# Designing a minibinder against a YhbY family RNA-binding protein

The target is the YhbY family RNA-binding protein from Candidatus Kinetoplastibacterium.

Target sequence: MYNTESKNQKHDKLKINSHKLKPIVTISYKGFTLPVHKEIDVALNAHELIKIKINIKEKTEKNEIVDKICNDLNCTLIKSIGRVIVIYRENI

Starting binder sequence: SKVEEVRRILREVLGEDAKKYSELLEMFRKEKDPEDRAVIIRLLYLQARKASPELAERVLRILA

Backbone model:
Amino acid sequence: MYNTESKNQKHDKLKINSHKLKPIVTISYKGFTLPVHKEIDVALNAHELIKIKINIKEKTEKNEIVDKICNDLNCTLIKSIGRVIVIYRENI
Amino acid sequence: SKVEEVRRILREVLGEDAKKYSELLEMFRKEKDPEDRAVIIRLLYLQARKASPELAERVLRILA
Repeated sequence: MYNTESKNQKHDKLKINSHKLKPIVTISYKGFTLPVHKEIDVALNAHELIKIKINIKEKTEKNEIVDKICNDLNCTLIKSIGRVIVIYRENI
Repeated sequence: SKVEEVRRILREVLGEDAKKYSELLEMFRKEKDPEDRAVIIRLLYLQARKASPELAERVLRILA
């Protein structure tokens, strides 16, 4: 049976639930390296909803990294505040 | 080398399943950056822990 919950309602619930999360992956000034890419993939498989700290000062570079994470890992950006993002990938 | 020692221990304990670690071990061998080496060690530890906590500790002891 399919869940009829709207996409916006699910997104809002994930956003609320993300408040409690602590960062489990950090992206340093070196950026989105292959080992970090693998670490995020493993974390999404284990937890589905994760918080990442991005220690990149330049906003354009940070935004490019976020876009690459979401495209490469097929995940959804739920929340972005300061140097912290929350991303989600459902395990099926 | 440390990578070869880990590979030998994984084959000894896991047999053919040791092949599942080859990509991460090669990444570690090639990686020179200390932070990314630490990331790879964590990934190897987590994978080895699924098989046995003792194996994971052996891997960590050798690579760290």

Every structure and every binding outcome described here is computed, and only experiments could confirm them.

## I40V with Q47K

The first design makes two edits to the starting binder, which serves as the current lead. Both fall in the binder's helix 3. Ile40 packs against the target's Pro35, while Gln47 has no lasting contact with the target. I40V trims a nonpolar side chain, and Q47K swaps a neutral polar one for a positive charge.

Introduced into the current lead, I40V and Q47K together are predicted to produce a loss in binding to the target. The lead stays as it was. The model does not settle on a reliable placement for this variant, so its new contacts can't be read. The added positive charge may be unwelcome, but the pair alone can't show which edit matters.

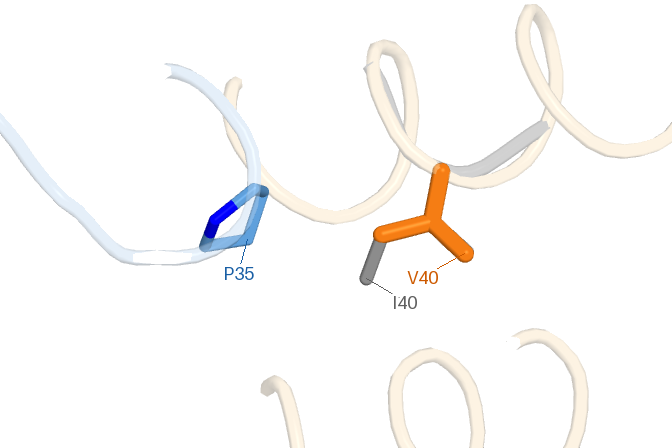
Close-up of I40V laid onto the earlier design's pose, with the old side chain in gray, the new one in orange and the target's Pro35 in blue. The close-ups each come from a single predicted structure, whose polar contacts are dashed; the description keeps to bonds found in a majority of the models.

## E31K with L43F

Glu31 sits in the loop before helix 3 and only grazes the target's Pro35. Leu43, in helix 3, packs on the target's Lys38, Glu39 and Val42. This design reverses the charge at 31 and puts a larger, aromatic side chain at 43.

Under E31K and L43F, predicted affinity for the target goes down, and neither edit is kept. The complex isn't modelled firmly enough to say what Lys31 or Phe43 touches. Phe43 may be too bulky for its place against the target, though the loss can't be assigned to one edit.

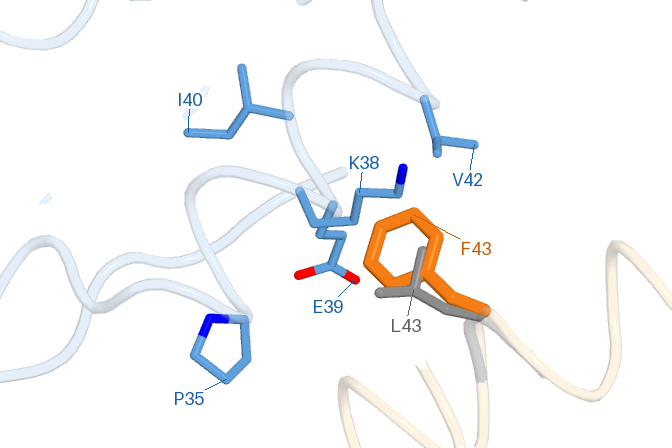
Close-up of L43F laid onto the earlier design's pose, with the target's Pro35, Lys38, Glu39, Ile40 and Val42 drawn.

## I40V

Here the edit at position 40 is made by itself. In the current lead, Ile40 rests on the target's Pro35 from helix 3.

I40V is predicted to render the binder neither more nor less potent at binding the target, to within a small margin. The lead keeps Ile40. Val40 still packs on Pro35, which fits one modest nonpolar side chain standing in for another. It also suggests that the loss seen with I40V and Q47K depended on Lys47, alone or in combination.

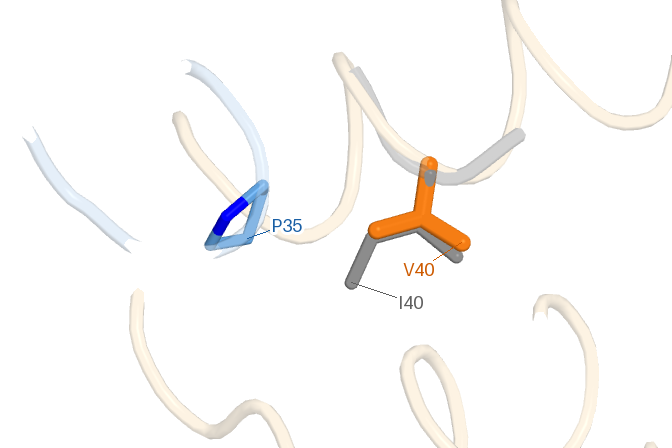
Close-up of I40V, with the target's Pro35 drawn.

## D33L with D36S

Asp33, in the loop, packs on the target's Lys30 and forms a salt bridge with it. Asp36, near the start of helix 3, hydrogen-bonds to the target's Thr33 and packs on Thr33 and Pro35. The edits put a nonpolar leucine at 33 and a small, neutral serine at 36.

The binder with D33L and D36S is a weaker predicted hit than the current lead, which therefore stands. No dependable set of new contacts emerges. The likeliest reason is the loss of negative charge facing Lys30, since leucine can't replace that salt bridge, but the two edits aren't separated.

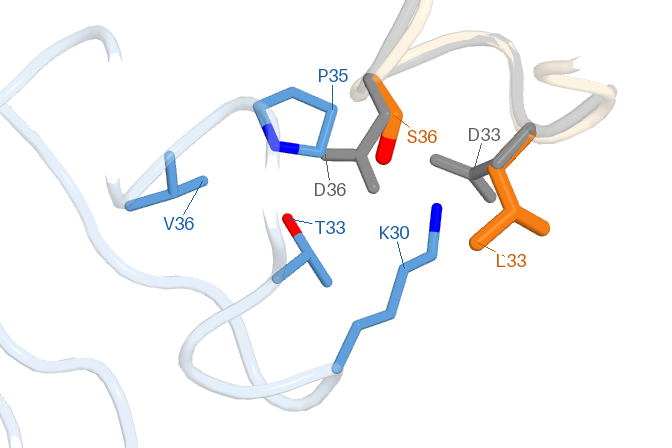
Close-up of D33L and D36S laid onto the earlier design's pose, with the target's Lys30, Thr33, Pro35 and Val36 drawn.

## R49E

Arg49 lies in helix 3 but makes no steady contact with the target. This edit reverses its charge from positive to negative.

The R49E variant is thought to leave this binder about as able to bind the target, so the current lead continues unchanged. Glu49 makes no steady contact either. The position probably sits too far from the target for its charge to matter much.

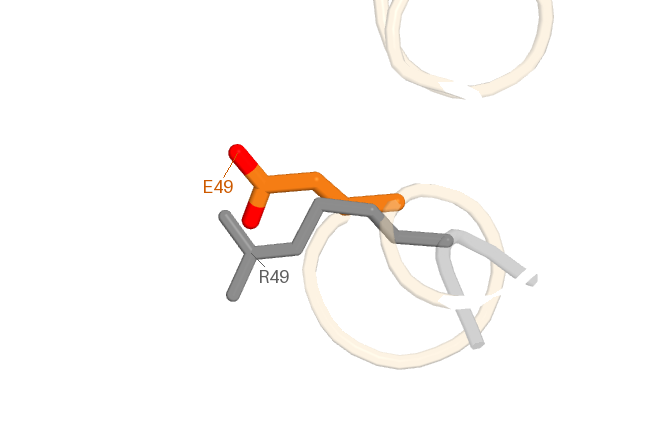
Close-up of R49E, where no target residue is close enough to be drawn.

## I40V with L43A

This design pairs I40V with a second helix 3 edit, L43A. Ile40 packs on the target's Pro35, and Leu43 covers the target's Lys38, Glu39 and Val42. Both edits make a nonpolar side chain smaller.

Introduced into the current lead, I40V and L43A are predicted to produce a gain in binding to the target. Both are carried forward in the new lead. Val40 keeps Pro35, while Ala43 keeps only Glu39.

The neighbors shift too. Asp36 gives up Thr33 for a salt bridge with Lys30, and Asp33 keeps its salt bridge with Lys30 but no longer packs on it. Val39 now reaches the target's Val36, and Leu46 its Ala43. Since I40V alone changed little, the gain seems to need L43A, perhaps because a smaller side chain lets the helix settle closer.

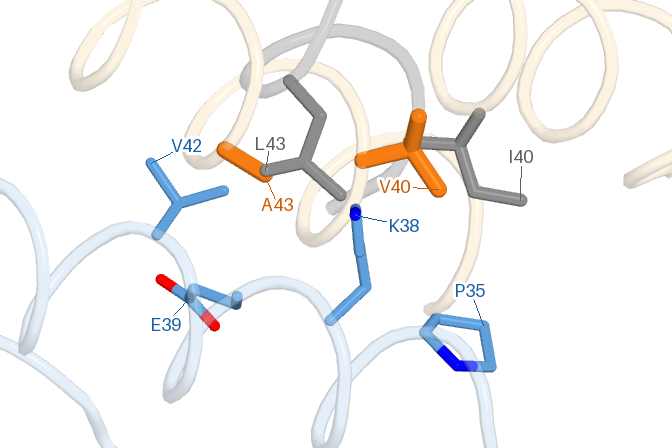
Close-up of I40V and L43A, with the target's Pro35, Lys38, Glu39 and Val42 drawn.

## E31I

Glu31 is in the loop leading into helix 3, with no more than a marginal contact to the target's Pro35. E31I replaces its negative charge with a nonpolar side chain.

Under E31I, predicted affinity for the target goes up by a large margin, and the edit joins the lead. Yet Ile31 touches Pro35 just as lightly as Glu31 did. A nonpolar side chain may suit the neighborhood of a proline better than a charged one, but the contacts don't explain a gain this large.

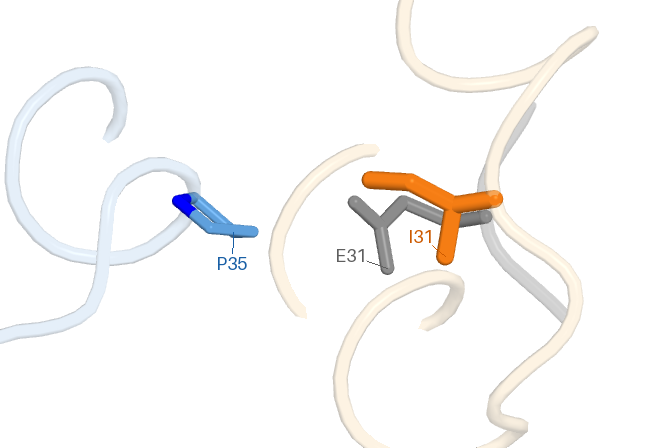
Close-up of E31I, with the target's Pro35 drawn.

## D36E with A43H

Both edits are in helix 3. Asp36 forms a salt bridge with the target's Lys30 and packs on its Pro35, and the binder's Ala43 packs on the target's Glu39. D36E keeps the negative charge on a longer side chain, and A43H adds a much bulkier, aromatic one.

D36E and A43H are predicted to render the binder far less potent at binding the target, so Asp36 and Ala43 remain in the lead. The variant's contacts can't be read with confidence. Because D36E preserves the charge, size is the more likely problem, at either position or both.

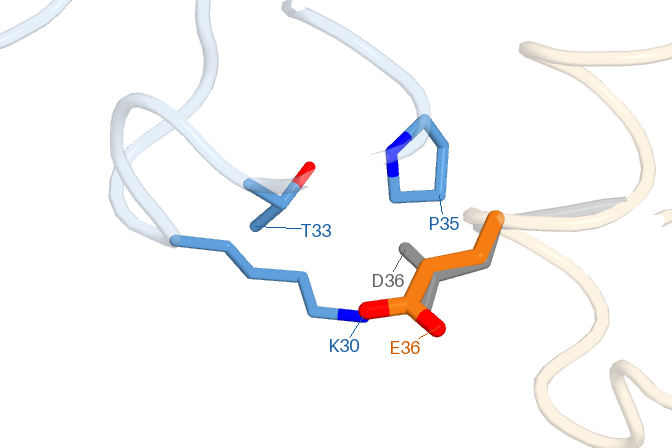
Close-up of D36E laid onto the earlier design's pose, with the target's Lys30, Thr33 and Pro35 drawn.

## M27L with R42A

Met27, in helix 2, packs on the target's Leu34, Pro35 and Lys38. Arg42, in helix 3, forms a salt bridge with the target's Glu39. M27L exchanges one nonpolar side chain for another, whereas R42A removes both charge and length.

The binder with M27L and R42A is a much weaker predicted hit than the current lead, and neither edit is adopted. Its modelled placement is too uncertain to give new contacts. Alanine has nothing to offer Glu39 in place of the salt bridge, which may account for much of the loss, though M27L could contribute.

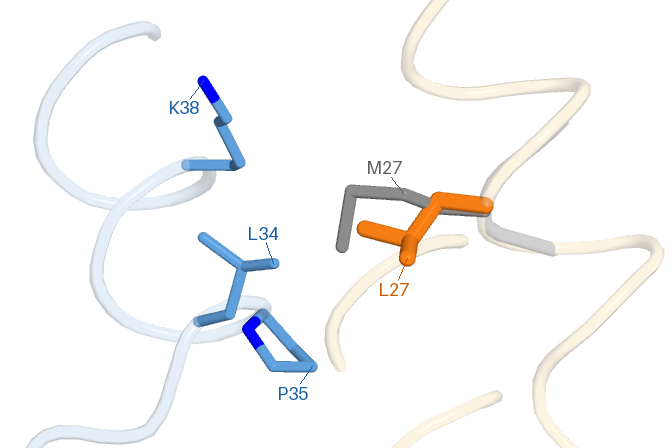
Close-up of M27L laid onto the earlier design's pose, with the target's Leu34, Pro35 and Lys38 drawn.

## E23Y with R42N

In the current lead, two salt bridges connect these positions to neighboring target residues: Glu23 in helix 2 pairs with Lys38, and Arg42 in helix 3 pairs with Glu39. E23Y brings in an aromatic side chain, R42N a short polar one.

The E23Y and R42N variant is thought to leave this binder far less able to bind the target, and the lead is unchanged. No trustworthy new contacts can be listed. Neither newcomer carries a charge, so both salt bridges are probably lost, and their separate costs remain unknown.

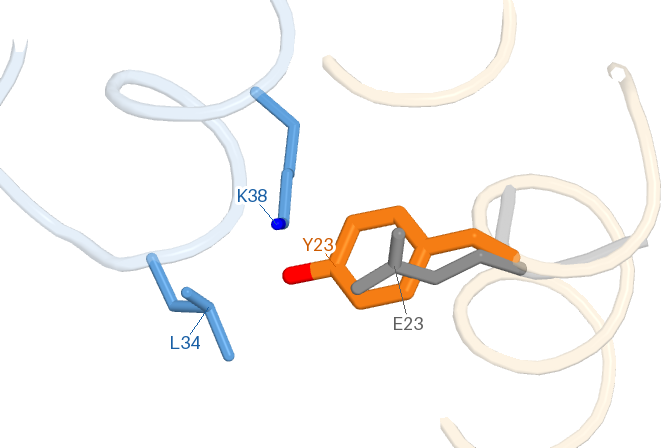
Close-up of E23Y laid onto the earlier design's pose, with the target's Leu34 and Lys38 drawn.

## R42T

This design tests position 42 alone. Arg42 reaches from helix 3 to form a salt bridge with the target's Glu39, and R42T replaces it with a shorter, uncharged side chain.

Introduced into the current lead, R42T is predicted to produce a large loss in binding to the target. Arg42 stays. Where Thr42 ends up isn't clear from the model, but it can't restore the salt bridge, and it may be too short to reach Glu39 in another way.

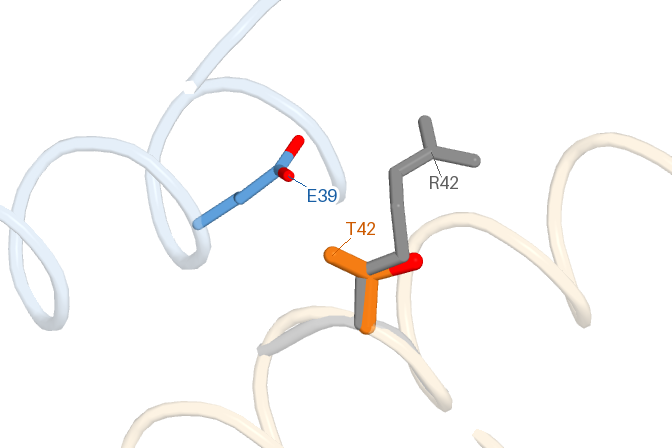
Close-up of R42T laid onto the earlier design's pose, with the target's Glu39 drawn.

## V40W

Val40, carried forward earlier, packs on the target's Pro35 from helix 3. V40W keeps the position largely nonpolar but greatly enlarges the side chain and makes it aromatic.

Under V40W, predicted affinity for the target goes down sharply, and the lead retains Val40. The model gives no clear view of Trp40's surroundings. Size is the likely difficulty, since valine and isoleucine were about equally acceptable here in the starting binder.

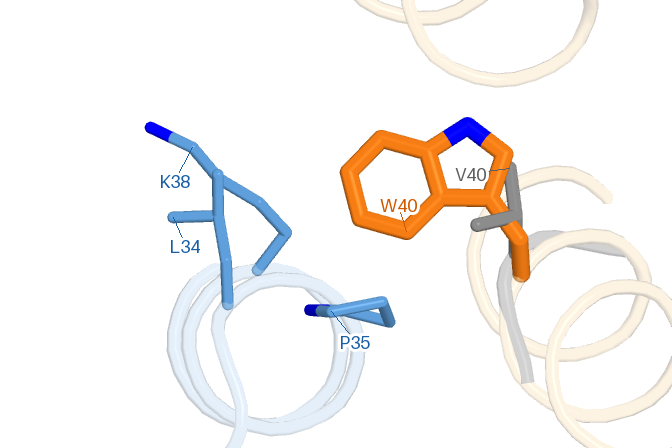
Close-up of V40W laid onto the earlier design's pose, with the target's Leu34, Pro35 and Lys38 drawn.

## Q47N

Gln47, in helix 3, has only a fleeting contact with the target's Val42. Q47N keeps the same polar, neutral chemistry on a slightly shorter side chain.

Q47N is predicted to render the binder far less potent at binding the target, so Gln47 is retained. The modelled complex is too unsettled to place Asn47. The slight contact made by Gln47 does not explain so large a loss.

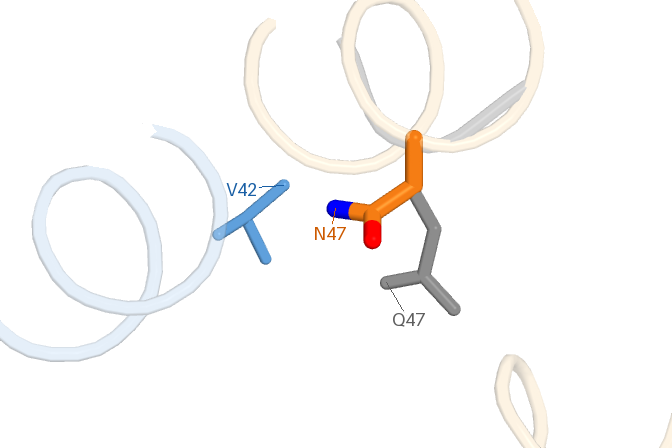
Close-up of Q47N laid onto the earlier design's pose, with the target's Val42 drawn.

## E35N

Glu35, at the beginning of helix 3, hydrogen-bonds to the target's Ser28 and packs on its Lys30. E35N leaves a polar side chain, but a shorter one without the negative charge.

The binder with E35N is a much weaker predicted hit than the current lead, which keeps Glu35. Asn35 has no contacts that can be trusted. Losing a negative charge beside Lys30 is a plausible reason, as is the shorter reach toward Ser28.

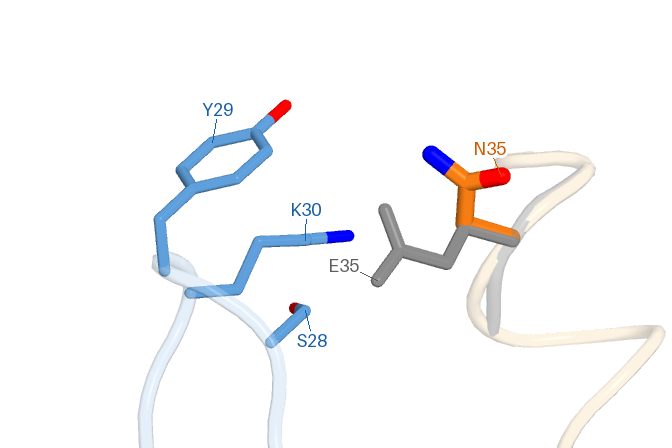
Close-up of E35N laid onto the earlier design's pose, with the target's Ser28, Tyr29 and Lys30 drawn.

## L24I with R42H

The binder's Leu24, in helix 2, packs on the target's Lys38, and Arg42, in helix 3, holds its salt bridge with Glu39. L24I is a subtle change of nonpolar shape. R42H replaces a long, charged side chain with a smaller aromatic one that can still hydrogen-bond.

The L24I and R42H variant is thought to leave this binder far better able to bind the target, and both edits enter the new lead. The binder's Ile24 still packs on Lys38. His42 hydrogen-bonds to Glu39 and packs on the target's own Ile24, which Leu46 now reaches as well, while Met27 lets go of Pro35. Histidine may suit this spot because it can serve a polar and a nonpolar neighbor at once, though L24I may share the credit.

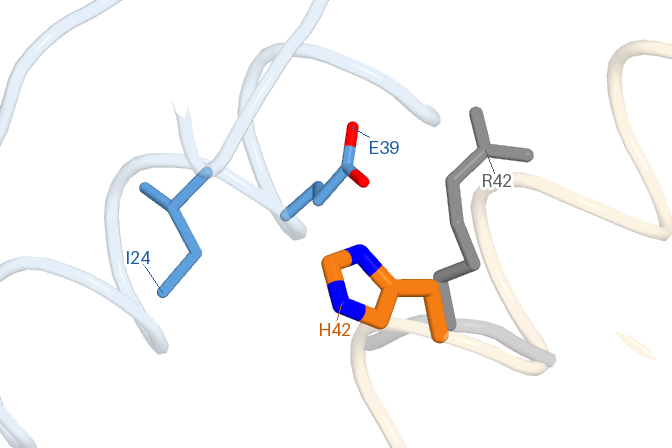
Close-up of R42H, with the target's Ile24 and Glu39 drawn.

## M27K with K50L

Met27, in helix 2, now packs on the target's Lys38 alone. Lys50, in helix 3, uses its side chain to hydrogen-bond to the backbone of the target's Asn45 and also packs on Ala46. M27K introduces a positive charge, and K50L removes one.

Introduced into the current lead, M27K and K50L are predicted to produce a large loss in binding to the target, so neither is kept. The binder is modelled in a different position on the target, with no steady contact from Lys27 or Leu50. Lys27 would bring like charge toward Lys38, and Leu50 can't make the old hydrogen bond; either could be to blame.

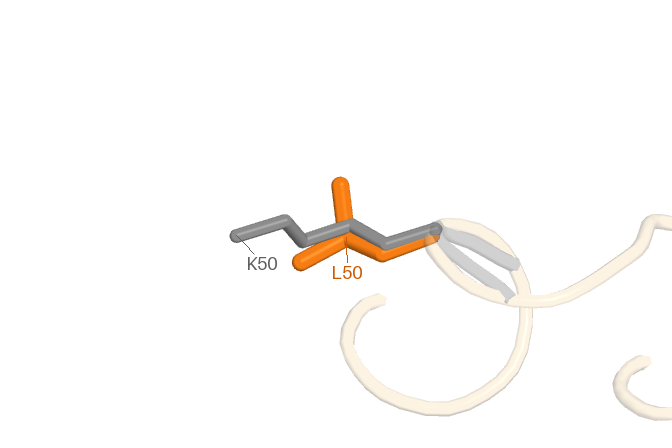
Close-up of K50L, with the old binder laid onto the new pose and no target residue close enough to be drawn.

## E23P with V40I

Glu23, in helix 2, forms a salt bridge with the target's Lys38, and Val40, in helix 3, packs on Pro35. E23P removes the charge, while V40I returns position 40 to its starting residue.

Under E23P and V40I, predicted affinity for the target goes down by a large margin, and the lead holds. Pro23 has no steady contact, whereas Ile40 packs on both Pro35 and Lys38. The lost salt bridge is the more likely cause, although the edits were not tried separately in this lead.

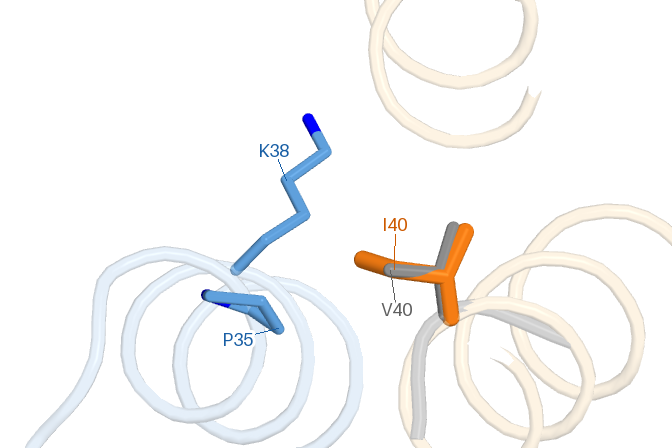
Close-up of V40I, with the target's Pro35 and Lys38 drawn.

## D36N with V39I

Both positions are in helix 3. Asp36 forms a salt bridge with the target's Lys30 and packs on Pro35, while Val39 packs on Pro35, Val36 and Glu39. D36N removes a charge at nearly constant size, and V39I slightly enlarges a nonpolar side chain.

D36N and V39I are predicted to render the binder far less potent at binding the target, and the lead keeps Asp36 and Val39. The variant's contacts remain unresolved. Neutral asparagine can't form the salt bridge with Lys30, a likely factor, but the part played by Ile39 is unknown.

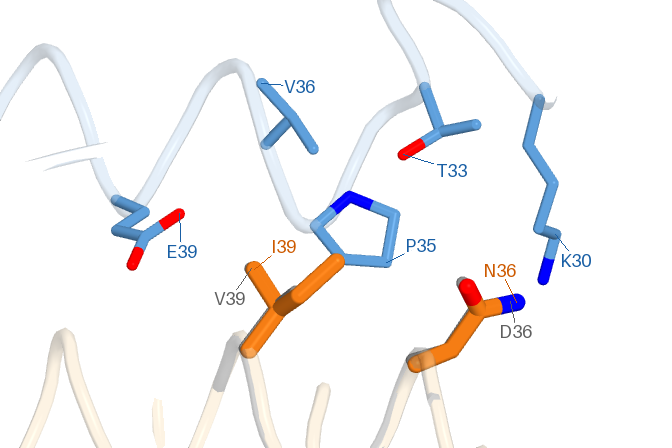
Close-up of D36N and V39I laid onto the earlier design's pose, with the target's Lys30, Thr33, Pro35, Val36 and Glu39 drawn.

## E35N with A43L

Glu35 hydrogen-bonds to the target's Ser28, and the binder's Ala43 packs on the target's Glu39, both from helix 3. E35N removes a negative charge, and A43L restores the larger side chain of the starting binder.

The binder with E35N and A43L is a much weaker predicted hit than the current lead, which again stands. No new contacts can be assigned with confidence. E35N was costly by itself in an earlier lead, so it may explain much of this loss; whether Leu43 adds to it is unclear.

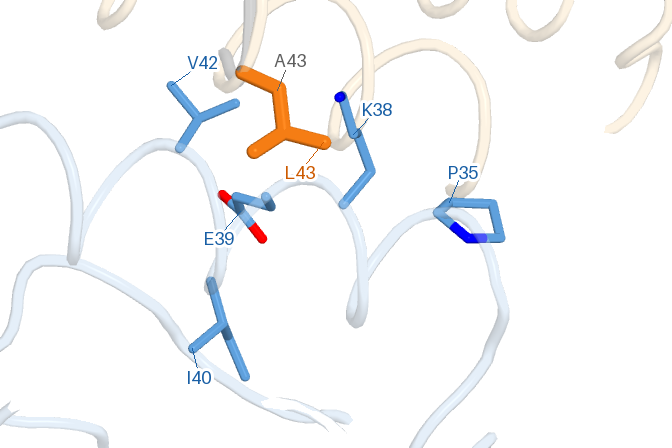
Close-up of A43L laid onto the earlier design's pose, with the target's Pro35, Lys38, Glu39, Ile40 and Val42 drawn.

## The overall best design

The best design is the lead established by L24I with R42H. It carries I40V, L43A, E31I, L24I and R42H, and is predicted to bind far better than the starting binder.

Best binder sequence: SKVEEVRRILREVLGEDAKKYSEILEMFRKIKDPEDRAVVIHALYLQARKASPELAERVLRILA

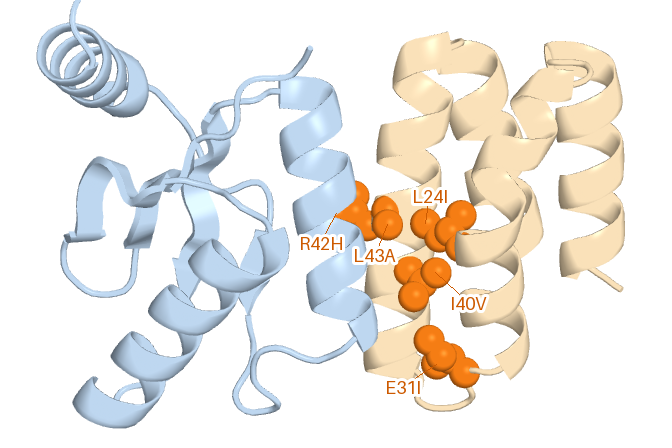
The whole final complex, with the target in pale blue, the binder in pale orange and the side chains that differ from the start as orange spheres.

## What this target wants from a binder

The predictions favor negative charge opposite the target's two lysines. Asp33 and Asp36 pair with Lys30, and Glu23 pairs with Lys38. Every design that replaced one of these acids lost ground, but always alongside another edit, so their individual worth is uncertain. Even the charge-preserving D36E was part of a losing pair. Glu35, which meets Ser28, has firmer support, because E35N was costly alone.

Position 42 needs a side chain that can engage Glu39. Arginine does so through a salt bridge, and histidine through a hydrogen bond while also meeting the target's Ile24. Threonine failed alone in the predictions; alanine and asparagine failed in pairs.

Around Pro35, compact nonpolar side chains are favored. Valine and isoleucine were about equal at 40 in the starting binder, but tryptophan should be avoided. Val39 belongs to the same surface, though its only replacement was tested in a pair. At 43, alanine is the best-supported choice, with the larger alternatives tried only in combinations. Ile31 brought a large gain on its own that its slight contact doesn't explain.

Met27 and Lys50 are best kept for now, on evidence from paired edits only, and Ile24 is supported only together with His42. Gln47 also deserves caution: shortening it was costly for no visible reason. Position 49, away from the contacts, tolerated a charge reversal in the starting binder and looks like a freer place to vary.